The target was a DUF4177 domain-containing protein from Cyanophyceae, the cyanobacteria. The sequence used may be just one domain of the protein.

Target sequence: MHNSIQQNVVESKQRKFQFMNVRYQLVSRGITGEISTLYVNGQQVKNFPTIDAFYNAMGQQGWEIRPLGMEQEGVYTYFVVMQREV

The binder was a 91-residue minibinder that started as: GVLHGAQIKPPKDKKKPFDKEKVLKVYEKIKKEIEEVAKKNGISIDMSLDLSQEPGDPYVTVMLFASKPNKDLEKLFDKLVDELKKIVKGN

The site on the target spanned a helical face (A53, F54, A57, M58, Q60, Q61), strand residues (Q18, F19, M20, V40, R84) and loop residues (N41, Q43, V45 through P49, W63). All structures and binding effects here are computed estimates that only experiments could confirm. Each step mutated the reference, meaning the best binder so far, and was compared with it.

The first step was G1L, at the binder's N-terminus, and it likely won on binding. The starting design could not be placed on the target with confidence. Now there was a defined complex, with the new leucine against the target's M20 and W63 and its backbone hydrogen-bonded to the target's N41. Glycine has no side chain to offer those hydrophobic residues, so leucine plausibly supplied an anchor. G1L was carried forward.

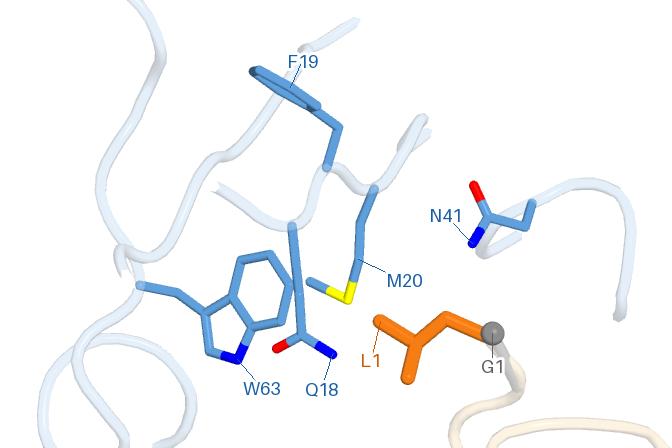
G1L near target M20, N41 and W63, with the old residue in gray, the new one in orange and the target's residues in blue. These views use one predicted model apiece and draw its polar contacts as dashes; the discussion ignores those that don't recur across predictions.

For M63F+F65N+K85M, the binding outlook was strongly negative, and the model no longer settled on a pose. On the binder's third strand, M63 had rested on target A57, M58 and Q61, and F65 on target M58, Q61 and W63. K85, in the binder's second helix, had hydrogen-bonded to target N47. Reshaping one hydrophobic contact, making another polar and removing a hydrogen-bond donor could each have contributed.

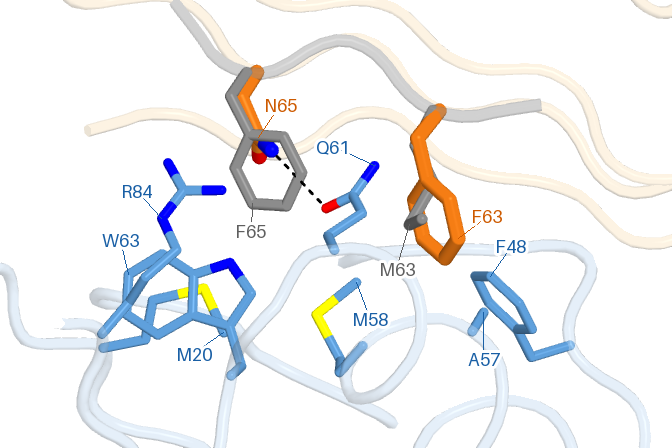
M63F and F65N beside target A57, M58, Q61 and W63.

The A6M variant showed sharply reduced predicted binding, again without a reliable pose. A6, on the binder's first strand, had sat against target N47. This mutation came alone, and it suggested that a long side chain is hard to accommodate where the strand meets the target's loop.

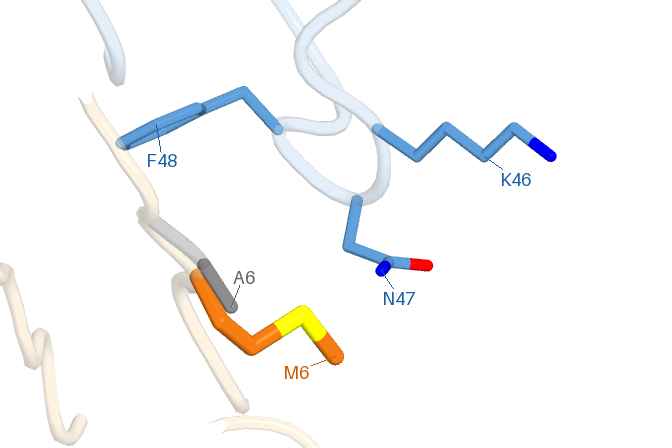
A6M next to target K46, N47 and F48.

The model said L3G+A6Y+M63S+K85H greatly weakened the interface, leaving the binder's position uncertain. Binder L3 had nestled among target V40, F54 and M58, and glycine removed that side chain altogether. Serine offered much less hydrophobic surface than the binder's M63, while the other two mutations altered both A6 and K85, partners of target N47. No single culprit could be picked out.

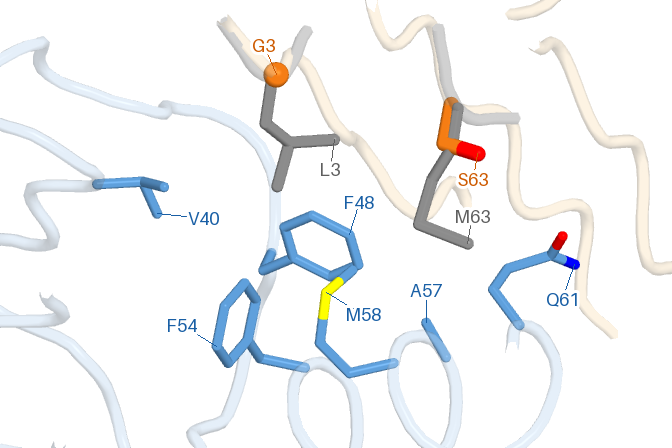
M63S and L3G, overlaid on the reference pose, near target V40, F54, A57, M58 and Q61.

Against the reference, M63L likely won on binding by a wide margin. Leucine touched the same target residues as methionine had, A57, M58 and Q61, so the contacts alone did not explain the gain. Leucine is similarly hydrophobic but branched and less flexible, and it may have fitted the helix surface more snugly. It joined G1L in the reference.

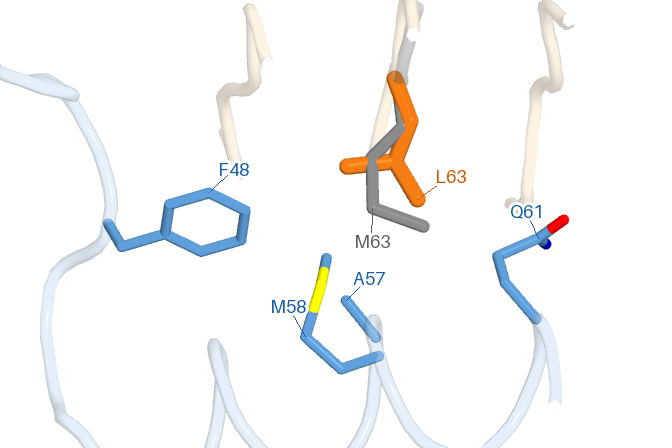
M63L beside target F48, A57, M58 and Q61.

With G90N, the binding outlook was likely neutral. Neither glycine nor asparagine made lasting contact with the target from this loop near the binder's C-terminus, and the reference stayed as it was.

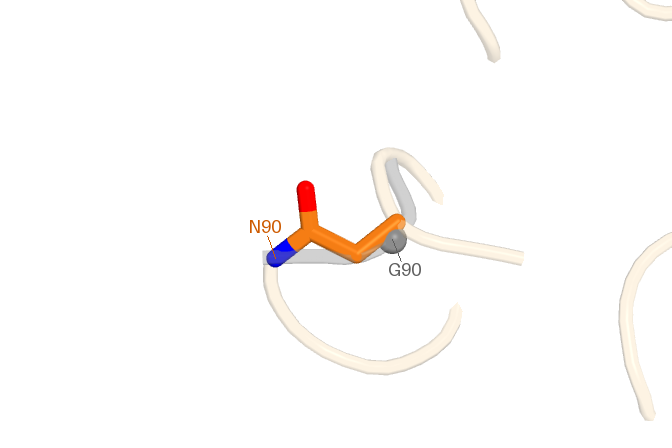
G90N, with no target residue close enough to draw.

The L1G+L3F+K9P variant showed much poorer modelled binding, although it still had a defined pose. Glycine at binder position 1 kept the backbone hydrogen bond to target N41 but lost the contact with target W63. Proline gave up the light touch that binder K9 had on target P49. Phenylalanine at position 3 kept leucine's partners, target V40, V45, F54 and M58, and also reached F48. That broader contact did not rescue the combination, though the ring was never tested alone.

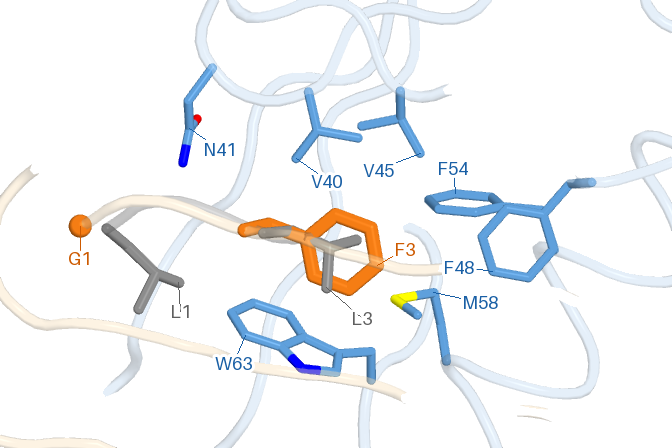
L3F and L1G among target V40, N41, V45, F48, F54, M58 and W63.

According to the model, G5F+Q7M+D46Q+D50T weakened the interface severely, and no dependable pose remained. Binder G5 had skimmed target residues V45 through F48, while binder Q7 lay against target F48 and shared a backbone-to-backbone hydrogen bond with N47. A ring at position 5 may have forced these chains apart. On the binder's second strand, D46Q removed the charge behind a salt bridge to target R84, and D50T replaced a hydrogen-bond partner of target Q60.

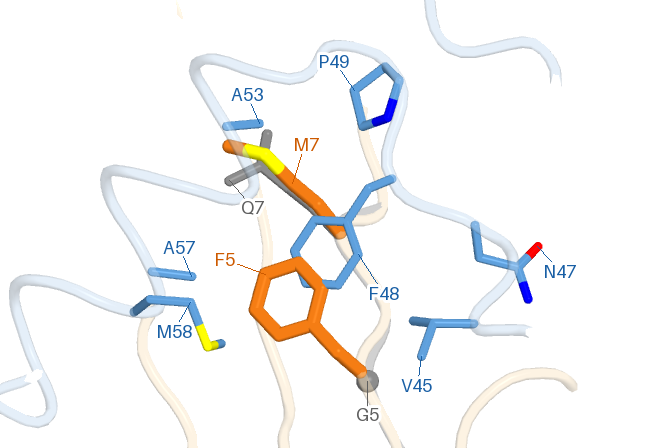
Q7M and G5F, overlaid on the reference pose, near target V45, N47, F48 and P49.

Set against the reference, K15I+K20E+D46E+D50E likely came out ahead on binding. Glutamate at binder position 46 kept the salt bridge to target R84, offering the same charge on a longer arm. At position 50, the hydrogen bond to target Q60 faded to a glancing contact. Binder positions 15 and 20, in a loop and the first helix, stayed clear of the target before and after. Nothing in these contacts accounted for the gain, and all four mutations were carried forward together.

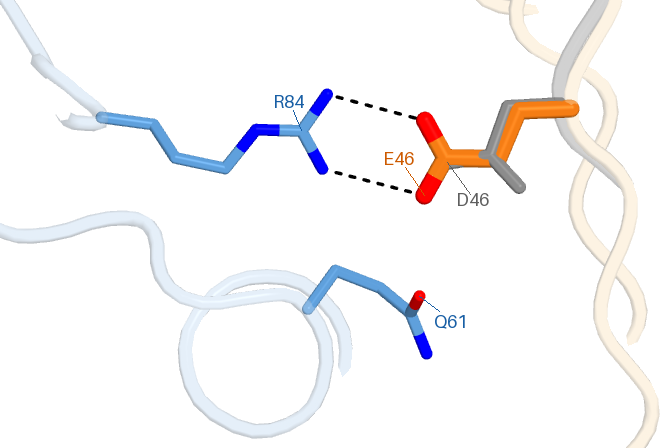
D46E near target Q61 and R84.

For A66S, the predicted binding outlook was about even. Although it neighbored F65 on the binder's third strand, this position did not consistently touch the target as either alanine or serine. The mutation was not kept.

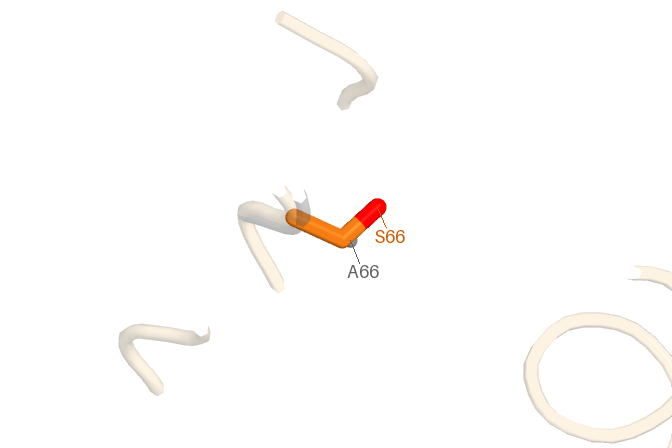
A66S, with no target residue near enough to show.

The A6S+Q7R+L63F variant showed a steep drop in predicted binding and could not be placed reliably. Binder A6 had met target N47, and binder Q7 had bonded to the N47 backbone while resting on F48 and P49. Arginine can make the same backbone bond, but it brings extra length and a charge. Binder L63 had lain on target M58 and Q61, where a rigid ring may have fitted poorly. That would agree with the earlier phenylalanine here, though both came with other mutations.

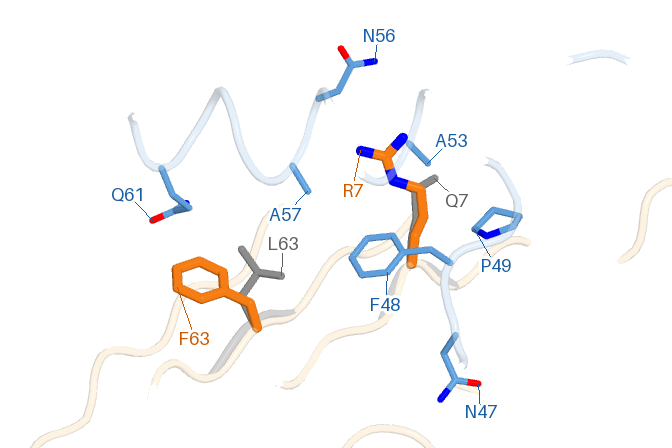
L63F and Q7R, overlaid on the reference pose, near target N47, F48, P49, A57 and Q61.

The model said D13G left the interface essentially intact. This binder loop position had no persistent target contact with or without its acidic side chain, and the reference kept its aspartate.

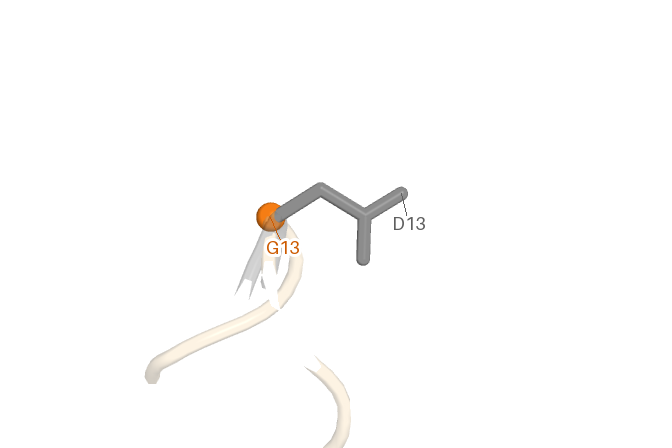
D13G, with no target residue within drawing range.

Compared with the reference, P11K+L24E+S48H likely won on binding. On the binder's second strand, S48 had hydrogen-bonded to target Q61. Histidine kept a hydrogen bond and also pressed against that glutamine, while binder F65 lost its own contact with Q61. A polar ring that can both bond and pack is a plausible source of the gain. Binder positions 11 and 24 stayed off the interface, but an indirect effect could not be excluded. All three mutations entered the reference.

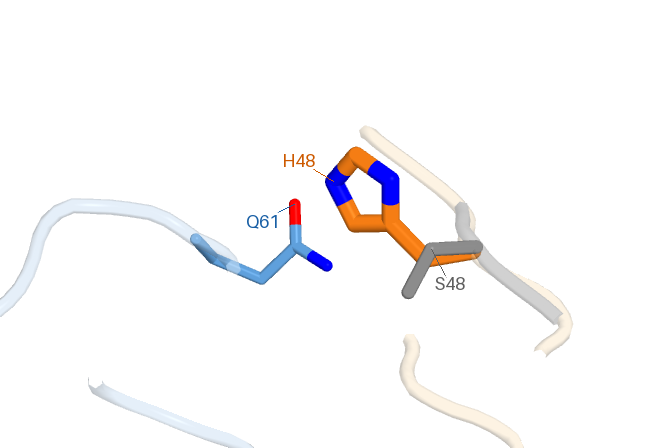
S48H beside target Q61.

The modelled binding outlook for A6L+Q7M+F65H was very poor, with no trustworthy pose. Binder A6 had grazed target K46, N47 and F48, and leucine added bulk there, as methionine had earlier. Q7M changed the side chain lying over target F48 and P49. F65H put a smaller, more polar ring against target M58 and W63, which probably suited those hydrophobic residues less well.

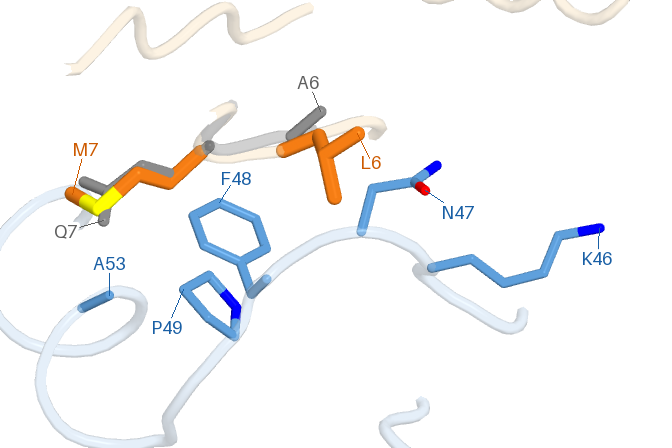
Q7M and A6L, overlaid on the reference pose, near target K46, N47, F48 and P49.

The V2H+K9D+F65Y variant showed greatly reduced predicted binding, even though it held a pose and formed new hydrogen bonds. Histidine at binder position 2 bonded to target Q43, which valine had only brushed. Tyrosine at position 65 bonded to target W63 and still packed against it, but lost phenylalanine's contact with target M58. Aspartate at position 9 barely reached target P49, where lysine had been resting. Binder E50 also lost the hydrogen bond to target Q60 that it made in this reference. The new polar contacts apparently did not pay for what was given up.

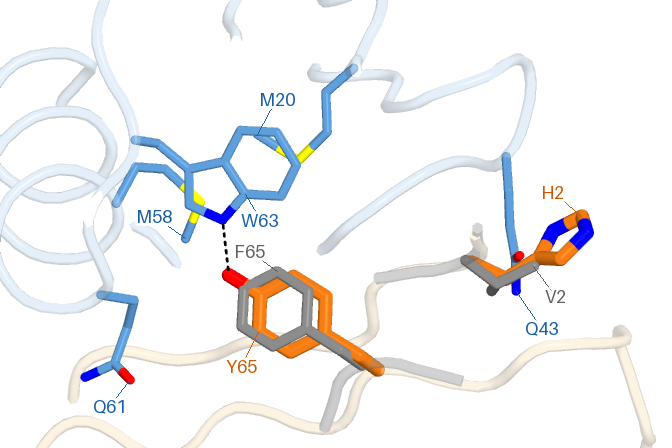
F65Y and V2H near target Q43, M58, Q61 and W63.

The model said G5S weakened the interface drastically, leaving no well-defined complex. Binder G5 had made only faint contact with target V45, K46 and F48, so it might have looked like a free position. Yet one small side chain, with no other change, was enough to upset the prediction. Glycine probably let the strand lie close to the target, or allowed a backbone shape that other residues resist.

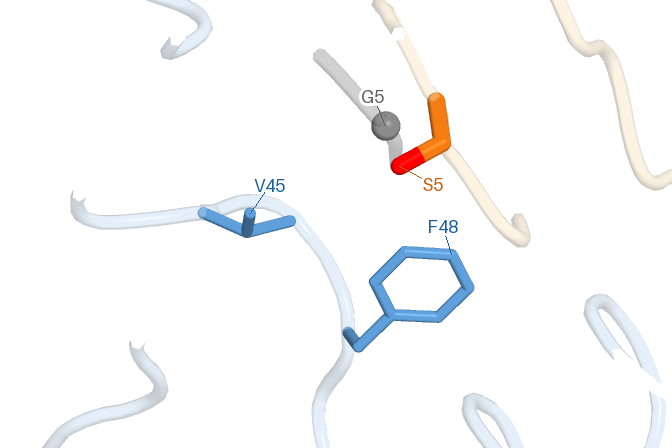
G5S next to target V45 and F48.

Against the reference, L1G+G5F+L63M+F65Y likely lost heavily on binding, and the pose became uncertain. Two mutations undid earlier gains, removing the leucine on target M20 and W63 and the leucine on target M58 and Q61. The others put a ring in place of the binder's sensitive G5 and added a hydroxyl to F65, which had sat on target M58 and W63.

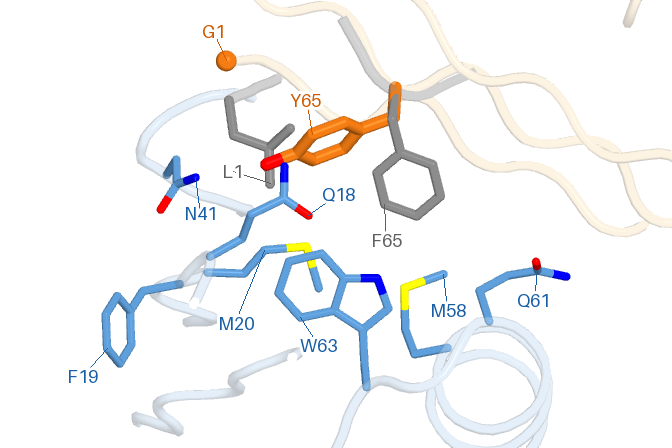
L1G and F65Y, overlaid on the reference pose, near target M20, N41, M58, Q61 and W63.

For G5Q+A6T+Q7P+E50V, the binding outlook was deeply negative, and the model found no convincing placement. The first two mutations enlarged the binder's small residues along the target loop around F48. Proline at position 7 has no backbone NH and tends to distort strands, which may have disrupted the pairing with target N47. Valine could not replace the side-chain hydrogen bond from binder E50 to target Q60.

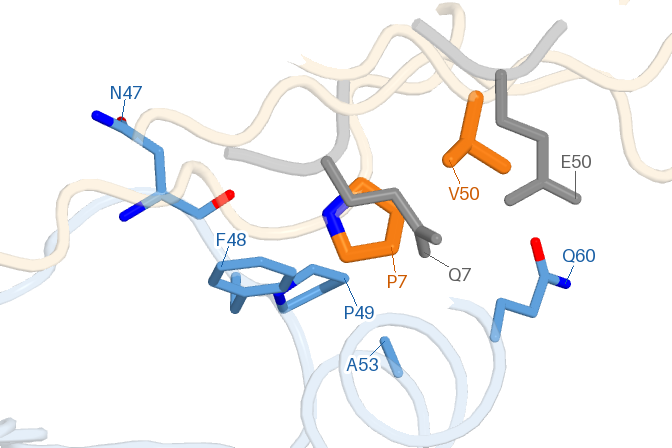
Q7P and E50V, overlaid on the reference pose, near target N47, F48, P49 and Q60.

The V2Q+H4S+G5F+F65W variant showed far weaker predicted binding, with its pose unresolved. Binder H4 had hydrogen-bonded to target Q43, which binder V2 lightly touched, and serine may have been too short to keep that bond. Tryptophan enlarged the ring facing target M58 and W63. Since even serine had been costly at binder position 5, G5F might have been enough to explain the loss.

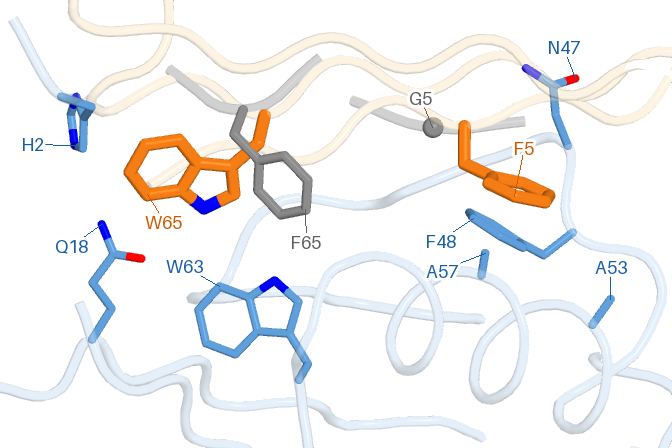
F65W and G5F near target Q18, N47, F48, A57 and W63.

The best design overall was therefore G1L+P11K+K15I+K20E+L24E+D46E+S48H+D50E+M63L. It had a confidently modelled interface and was predicted to bind far better than the start.

Final sequence: LVLHGAQIKPKKDKIKPFDEEKVEKVYEKIKKEIEEVAKKNGISIEMHLELSQEPGDPYVTVLLFASKPNKDLEKLFDKLVDELKKIVKGN

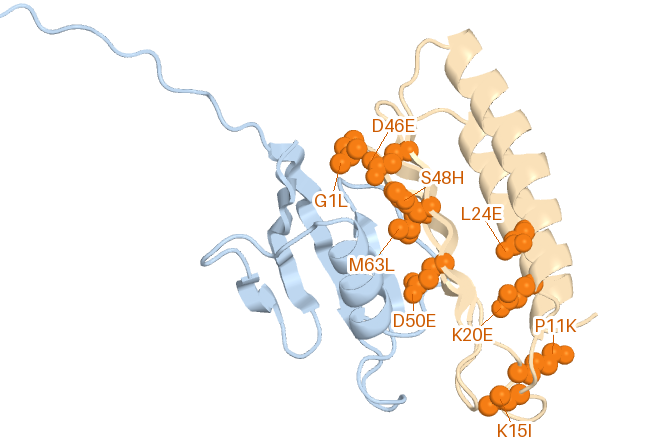
The whole final complex, with the target in pale blue, the binder in pale orange and side chains that differ from the start as orange spheres.

For this target, the predictions favored hydrophobic cover from binder L1 on target M20 and W63, L3 on V40, F54 and M58, L63 on M58 and Q61, and F65 on M58 and W63. The leucines at 1 and 63 had the clearest support, since each helped on its own. Replacements for L3 and F65 appeared only in losing combinations.

Along the target's loop, the predictions favored glycine at binder position 5 and alanine at 6, followed by Q7 bonding to the target's N47 backbone and K9 resting on its P49. Polar contacts completed the modelled interface: binder H4 to target Q43, an acidic residue at 46 to R84, H48 to Q61, E50 to Q60 and K85 to N47. Single mutations away from the interface, at binder positions 13, 66 and 90, made little predicted difference. The model's clearest warning was against any side chain at position 5 or added bulk at 6. More tentatively, it disfavored an aromatic ring at 63 and trading hydrophobic packing for extra hydrogen bonds.